# Fitting a minibinder to a Hymenobacter STAS/SEC14 domain

This site on a STAS/SEC14 domain-containing protein from Hymenobacter mixes greasy side chains with amides, hydroxyls and acids. A binder must cover the greasy parts while compensating any polar group that it cuts off from water.

Target sequence: MNPSLLRSEELSIDYRSDLNVLLVRWLTDATPSQLRQHYAALLAAAQQVGCTHWLLDVRRRFTPNPETSRWAAEEWMPTALAALHPRPVYIACLLAPLRATQFSPDEAINTAITANLEAVRQAYHFETFTDEGEAMRWLQQF

Starting minibinder: SREELFERFLPRLVRAAEGLSEEQRRALARASASFFLFLARIFAGEPDEPYSEEEARRVRRRMLDAVEENARRLAQ

Predicted structure:
């Protein structure tokens, strides 16, 4: 049996103990304040079950939130990495196709490079997918 | 097209890699090749066809070569 660690209108967190993957699914858009609370819940769940292989399903988050993304990269992620040390962190981000979200190609390129640079600087692993099966297979390599 | 997207992606990657160590540049190029292939499926794409491992290796090499060439130029 795989426990459900959180269920709300905005977010579900489930642990797949058979796969050692934390399934984090945003069920709707969220405000910046809600997102900060969701990141705290993600870290708490990861610490509770000892899992550093995360599927972040953001296919239902359509509103860009660059200030929260910057906060997550600069403040939340270092805190999370310290709390989970020395375990390496692997994050598979599951996105809806960018055409459906109305991102320009230039915005998508800049976001990708910023995310990759942050992962390299902080020594965690981050990949983006549109297919959940591909994301799960990637997480299983580690 | 995929090549048009690559030509927009690459200069930004090269600039982002400035100041990184050799190990960090290699890691950035590898991760960025994966992101590029993801974006190419969306913006230039063959929608449901995964890229081959050979194609992925070729993109990684092209990105790494560009990043390393710029690093050599800045260090001269």
């Amino acid at each position: 049996m795989n426990p459900s660690l959180l269920r709300s209108e905005e977010l579900s967190i489930d642990y797949r103990s058979d796969l050692n993957v934390l399934l984090v699914r945003w069920l709707t858009d969220a405000t910046p304040s809600q997102l900060r609370q969701h990141y705290a819940a993600l870290l708490a769940a990861a610490q509770q079950v000892g899992c550093t292989h995360w599927l972040l399903d953001v296919r239902r988050r359509f509103t860009p939130n660059p200030e929260t993304s910057r906060w997550a990269a600069e403040e939340w992620m270092p805190t999370a990495l310290a709390a989970l040390h020395p375990r390496p962190v692997y994050i598979a981000c599951l996105l809806a196709p960018l055409r459906a979200t109305q991102f320009s190609p230039d915005e998508a390129i800049n976001t990708a490079i910023t995310a990759n640079l942050e992962a390299v600087r902080q020594a965690y692993h981050f990949e983006t997918f549109t297919d959940e099966g591909e994301a799960m297979r990637w997480l299983q390599q580690f | 097209s995929r090549e048009e997207l690559f030509e927009r992606f690459l200069p930004r990657l090269v600039r982002a890699a400035e100041g990184l160590s050799e190990e960090q540049r290699r890691a950035l190029a590898r991760a960025s090749a994966s992101f590029f292939l993801f974006l190419a499926r969306i913006f230039a794409g063959e929608p449901d066809e995964p890229y081959s491992e050979e194609e992925a290796r070729r993109v990684r090499r092209r990105m790494l070569d560009a990043v390393e060439e710029n690093a050599r130029r800045l260090a001269q």

All structures here are predicted, and binding outcomes are computed from them, not measured. The binder has 76 residues, and every residue named from 95 upward belongs to the target; lower numbers are the binder's. Each mutant is made from and compared with the baseline, the best design so far.

## 1. Gln24→Ile + Phe35→Leu

In the binder's second helix, Gln24 touches target Val120, while Phe35 lies against Ala112, Asn116, Phe126 and Thr128. The predicted verdict is an impaired binder. Ile24 still meets Val120, but Leu35 keeps only Ala112, and the Ser32–Asn116 and Ser34–Glu127 hydrogen bonds disappear. These losses may outweigh the gains elsewhere, though neither replacement can be singled out.

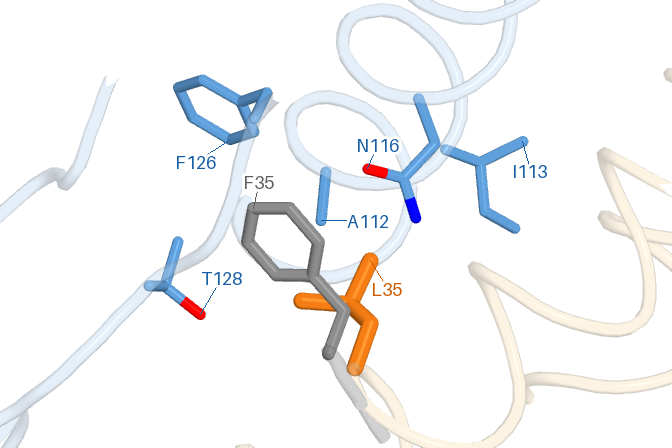
Phe35→Leu near Ala112, Asn116 and Thr128, with the old side chain gray, the new one orange and target residues blue. Throughout, dashed lines are the polar contacts of just the one model drawn; a bond that most other predictions lack is treated as absent in the text.

## 2. Ala31→Ser + Phe38→Leu

Along the same helix, Ala31 touches target Asn116, and Phe38 covers Leu95, Thr128 and Thr130. The computed call is better, making this the baseline. Ser31 stays against Asn116, while Leu38 trades Leu95 for Phe129. Leucine may fit the target's strand more comfortably, but the credit belongs to the pair.

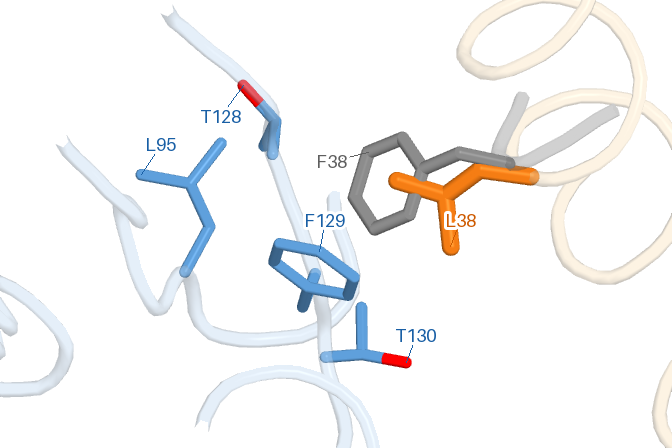
Phe38→Leu beside target Leu95, Thr128, Phe129 and Thr130.

## 3. Leu20→Glu + Gly45→Ala

Both positions lie in loops: Leu20 rests on target Leu117, and Gly45 has no steady partner. With these replacements, the binder is expected to bind far worse. No reliable bound arrangement emerges. A charge beside greasy Leu117 could be responsible, as could the loss of glycine's flexibility.

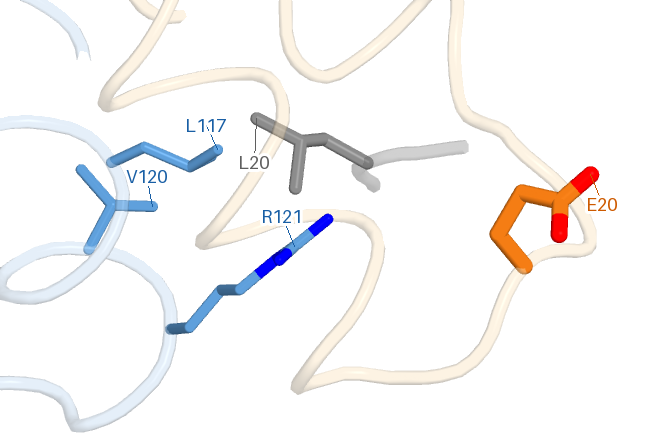
Leu20→Glu laid onto the baseline's pose, near target Leu117, Val120 and Arg121.

## 4. Gln24→His + Phe43→Tyr

Gln24 meets target Val120, while Phe43, late in the second helix, sits against Ser104, Pro105 and Ala108. Predicted recognition of the target is far poorer. Both positions keep their partners, and Tyr43 hydrogen-bonds to the Phe103 backbone. However, Leu28 and Leu38 lose some packing and the Arg41–Glu134 salt bridge breaks, suggesting a wider disturbance.

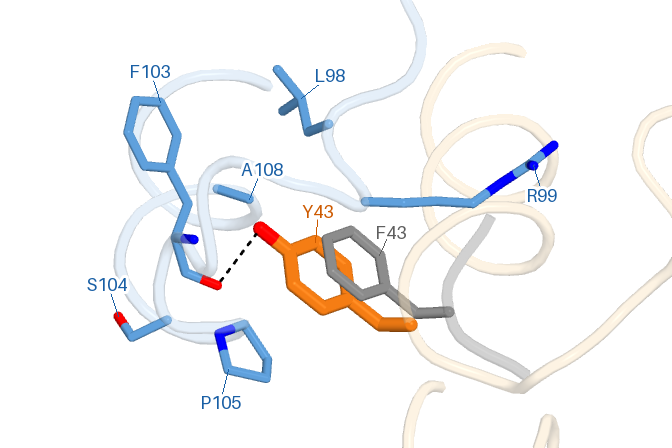
Phe43→Tyr beside target Phe103, Ser104, Pro105 and Ala108.

## 5. Leu38→Tyr

Leu38 lies along target Thr128, Phe129 and Thr130. The modelled verdict is a weaker binder. Tyr38 keeps Thr130, reaches Leu95 and hydrogen-bonds to the Ala96 backbone, but leaves Thr128 and Phe129. Leucine's fit against the strand seems worth more than the new bond.

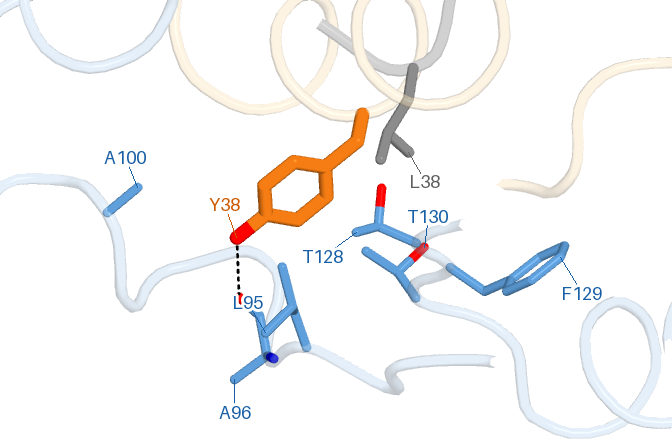
Leu38→Tyr among target Leu95, Ala96, Thr128 and Phe129.

## 6. Arg12→Gln

Arg12, in the first helix, forms a salt bridge with target Asp106, hydrogen-bonds to Asn110 and touches Ile109. The predicted call is little difference, so the baseline stands. Gln12 keeps only Ile109, and the Ser32–Asn116 bond also goes. Arginine's polar links may add little because water competes for them.

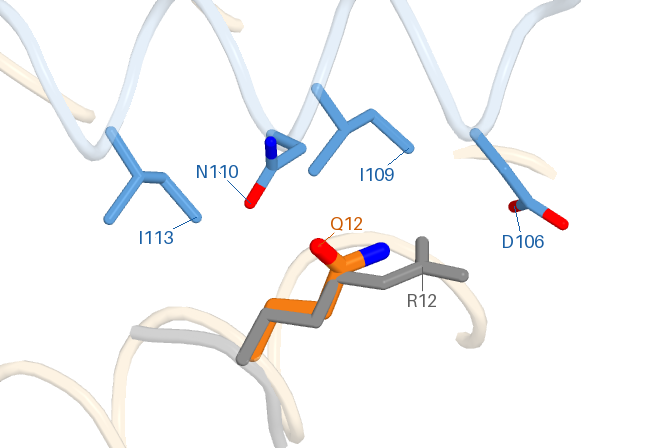
Arg12→Gln near target Asp106, Ile109 and Asn110.

## 7. Leu20→Met

Leu20 contacts target Leu117 from the loop between the helices. With methionine in place, binding is predicted to worsen. Met20 reaches both Leu117 and Val120, but Leu28 loses Leu117 and Arg12 loses Ile109. The longer, more flexible chain may disrupt its neighbor's packing.

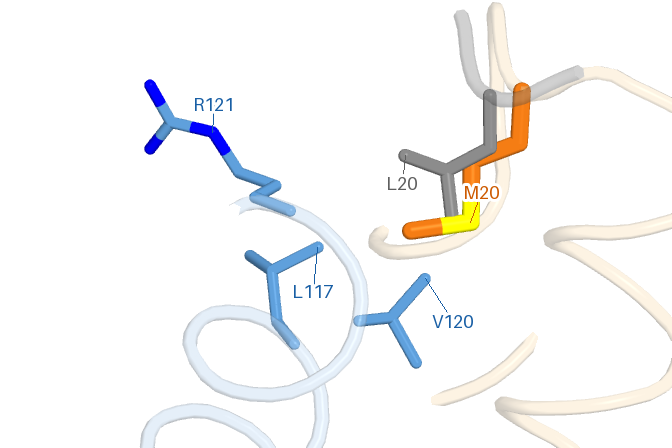
Leu20→Met beside target Leu117 and Val120.

## 8. Ser31→Pro + Ile42→Asn

Ser31 touches target Asn116, and Ile42 just grazes Pro97. Modelled recognition is poorer. Pro31 retains Asn116 and Asn42 gains hydrogen bonds to Leu98 and Arg99, but Leu39 and Phe43 shed contacts and Arg41 loses its salt bridge. Proline may strain the second helix, although Asn42 could also contribute.

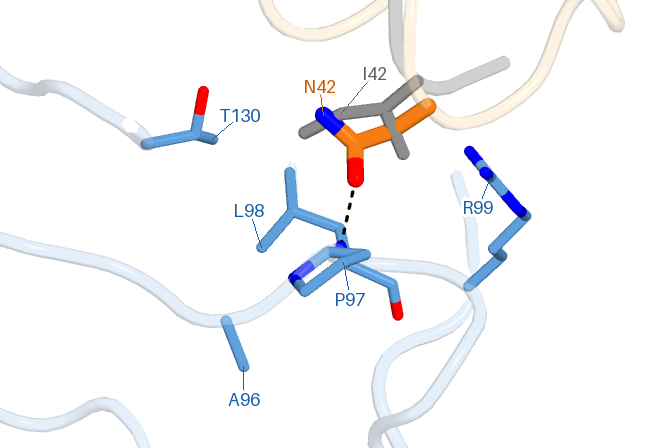
Ile42→Asn near target Pro97, Leu98 and Arg99.

## 9. Leu28→Gln + Arg41→His

In the second helix, Leu28 spans target Asn116, Leu117 and Val120, and Arg41 pairs with Glu134. The computed verdict is a severely impaired binder. Gln28 offers only a backbone hydrogen bond to Asn116, and His41 merely brushes Thr130. Losing hydrophobic packing and a charge pair together probably explains the drop.

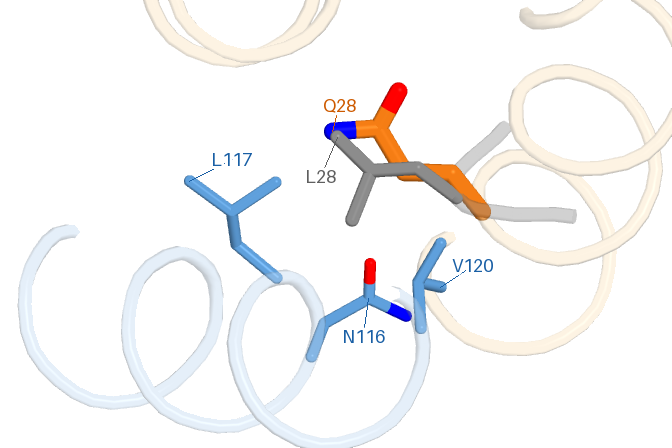
Leu28→Gln beside target Asn116, Leu117 and Val120.

## 10. Leu20→Gln + Ser34→Asp

Leu20 leans on target Leu117, while Ser34 only skims Glu127. The predicted call is far worse. Gln20 still touches Leu117, Asp34 puts a negative charge near Glu127, and the Arg41 salt bridge is lost. Charge repulsion and a polar amide against a greasy surface are both plausible costs.

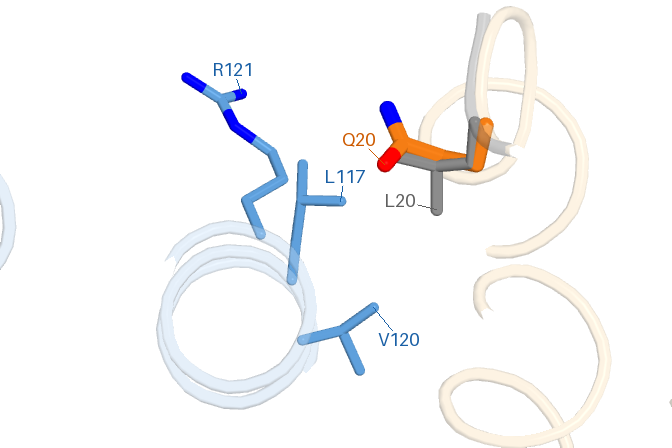
Leu20→Gln near target Leu117, Val120 and Arg121.

## 11. Ala16→Phe

Ala16, in the first helix, makes glancing contact with target Ile113 and Leu117. With phenylalanine here, the binder is expected to bind much more weakly. The complex cannot be modelled with confidence, so new contacts are unknown. There is probably too little room for a ring.

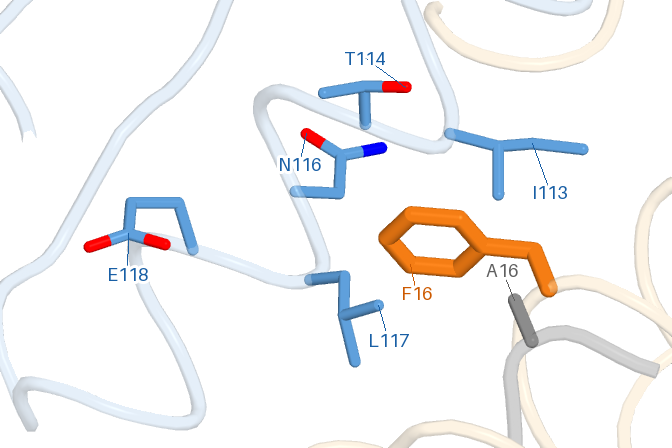
Ala16→Phe laid onto the baseline's pose, near target Ile113 and Leu117.

## 12. Leu38→Phe + Phe43→Tyr

Leu38 covers target Thr128 through Thr130, and Phe43 meets Ser104, Pro105 and Ala108. Computed recognition is poorer. Phe38 exchanges Thr128 and Phe129 for Leu95, while Tyr43 adds hydrogen bonds to the Ala100 and Phe103 backbones. Ser31 and Phe35 also gain contacts, but perhaps too little to repay lost strand packing or a buried hydroxyl.

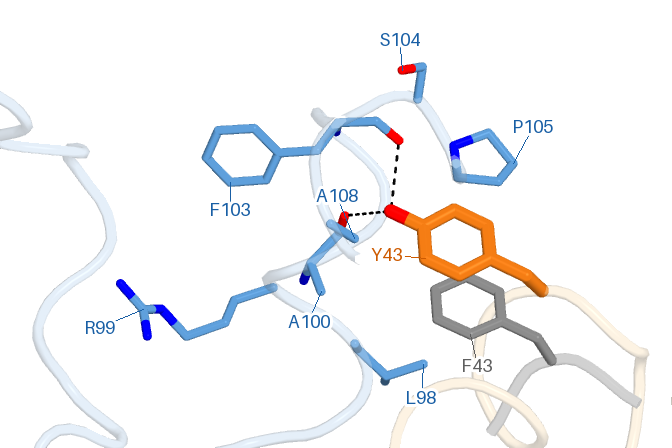
Phe43→Tyr near target Ala100, Phe103 and Pro105.

## 13. Leu28→Val

Leu28 sits against target Asn116, Leu117 and Val120. The predicted verdict is an impaired binder. Val28 keeps Asn116 and Val120 but misses Leu117. Being hydrophobic is apparently insufficient: leucine's reach, and perhaps its greater preference for helices, seems to matter.

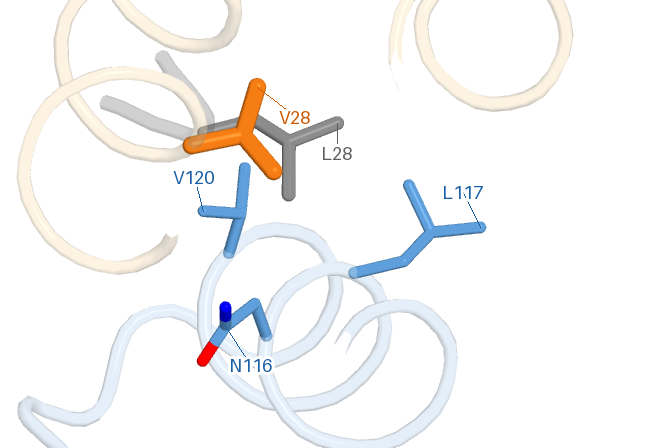
Leu28→Val beside target Asn116, Leu117 and Val120.

## 14. Phe35→Ser

In the baseline, Phe35 touches target Ala112 and Thr128. The computed call is better, and serine is carried forward. Ser35 gives up that packing and hydrogen-bonds to Asn116. A small polar partner for this asparagine may suit the middle of the interface better than a greasy one.

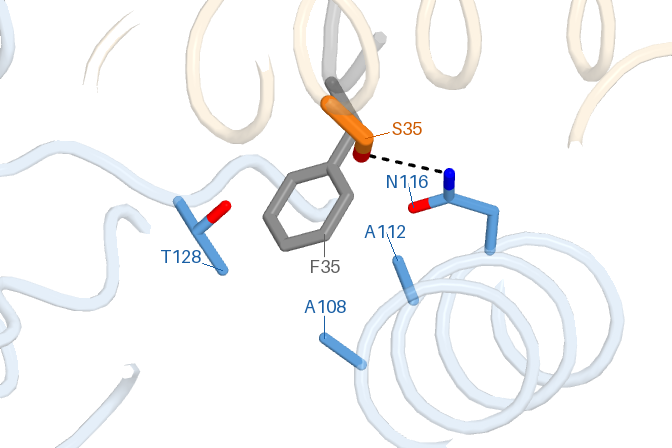
Phe35→Ser among target Ala112, Asn116 and Thr128.

## 15. Leu38→Phe + Phe43→Tyr

This pair returns on the Ser35 baseline, where Leu38 still covers target Thr128 through Thr130 and Phe43 meets Ser104, Pro105 and Ala108. With both replacements, predicted binding is worse. Phe38 now keeps Phe129 but swaps Thr128 for Leu95, and Tyr43 again bonds to the Ala100 and Phe103 backbones. Removing bulk at position 35 apparently does not rescue the pair.

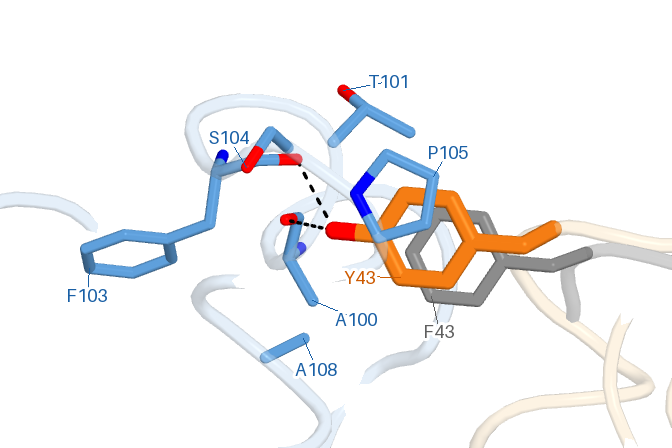
Phe43→Tyr beside target Ala100, Phe103 and Ala108.

## 16. Ala29→Val + Ser34→His

In the second helix, Ala29 has no steady target contact, and Ser34 hydrogen-bonds to Glu127. Predicted recognition is better, and both replacements join the baseline. His34 lies against Glu127 and Phe129 and hydrogen-bonds to the Thr128 backbone, while Leu5 gains contact with Ile109. Histidine's reach to the strand is a plausible explanation, though Val29, still without a partner, could help indirectly.

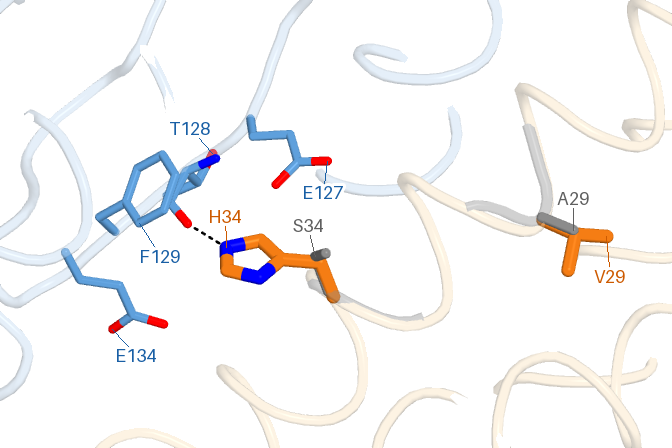
Ala29→Val + Ser34→His, with target Glu127, Thr128 and Phe129.

## 17. Arg30→Glu + Ser31→Asn

Arg30 lightly brushes target Glu127, and its helical neighbor Ser31 touches Asn116. The modelled verdict is a weaker binder. Glu30 has no steady partner, Asn31 keeps Asn116, and Leu5 loses Ile109. These small shifts explain little, but reversing a charge near Glu127 may be unfavorable.

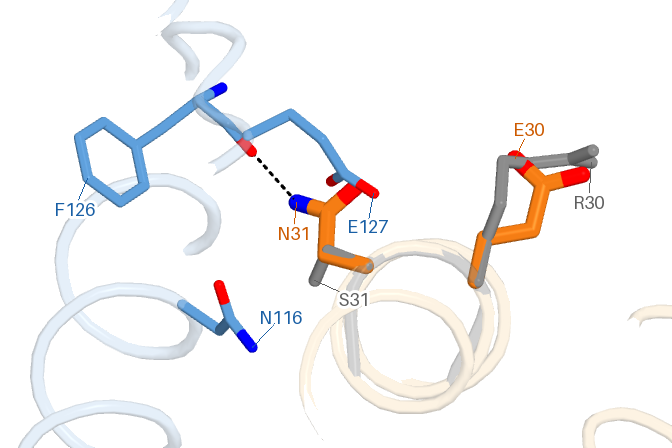
Arg30→Glu + Ser31→Asn near target Asn116, Phe126 and Glu127.

## 18. Phe9→Pro + Ser35→Tyr

Phe9, in the first helix, covers target Ile109 and Ile113, while Ser35 bonds to Asn116. The predicted call is far worse. Pro9 keeps only Ile109, Tyr35 trades the hydrogen bond for packing against Ala112 and Thr128, and the Arg41 salt bridge breaks. Helix distortion and renewed bulk at position 35 could each contribute.

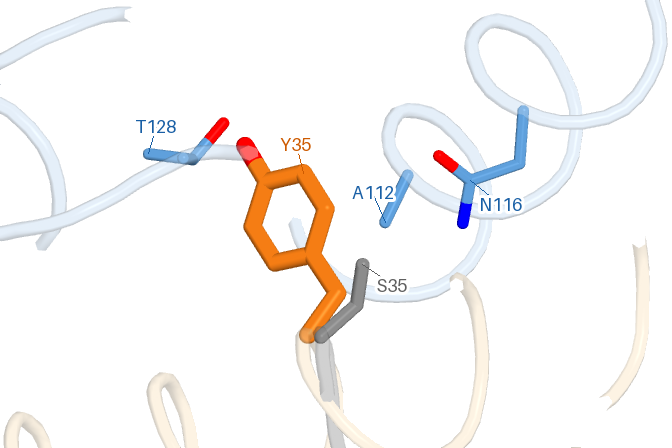
Ser35→Tyr among target Ala112, Asn116 and Thr128.

## 19. Arg12→Leu

Arg12 pairs with target Asp106 and hydrogen-bonds to Asn110. With leucine in place, the binder is expected to bind about the same, so arginine stays. Leu12 only grazes Ile109, Asn110 and Ile113. As with glutamine, the result suggests that these polar links are dispensable.

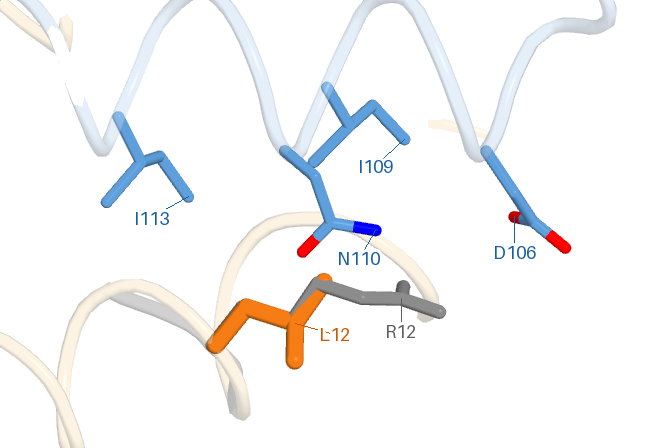
Arg12→Leu near target Asp106, Ile109, Asn110 and Ile113.

## What this target asks of a binder

The best design is mutant 16, carrying Ala29→Val + Ala31→Ser + Ser34→His + Phe35→Ser + Phe38→Leu. Its interface is confidently modelled, and it is predicted to bind far better than the starting design.

Final sequence: SREELFERFLPRLVRAAEGLSEEQRRALVRSSAHSFLLLARIFAGEPDEPYSEEEARRVRRRMLDAVEENARRLAQ

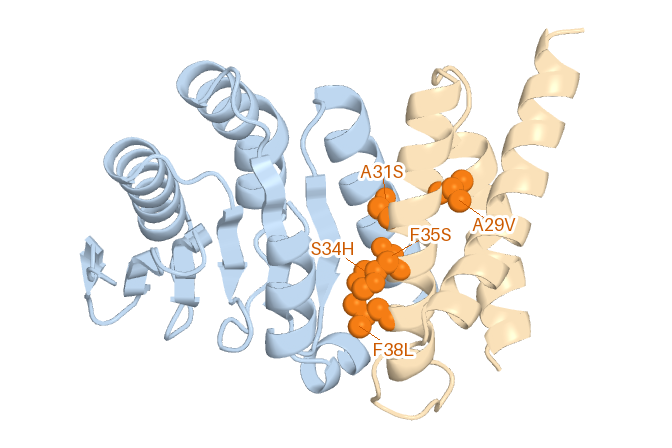
The final complex, with the target pale blue, the binder pale orange and the replaced side chains as orange spheres.

The predictions favor well-fitted leucines at binder positions 20 and 28, against target Leu117, and at 38, along Thr128 through Thr130. Between these patches they favor polar partners: serine at 35 for Asn116, and histidine at 34 for the strand backbone. His34, like Ser31, is supported only as part of a pair.

The favored design also retains Phe9 against Ile109 and Ile113, Phe43 against Pro105 and Ala108, and Arg41 opposite Glu134, although none is tested alone. Position 12 tolerates losing its charge.

The predictions argue against bulk at 16 and aromatic rings at 35 or 38. Less directly, paired replacements warn against polar residues at 20 or 28, tyrosine at 43, acids near target Glu127 and prolines within the helices. An added hydrogen bond seems a poor bargain when the binder's leucines lose their packing in exchange.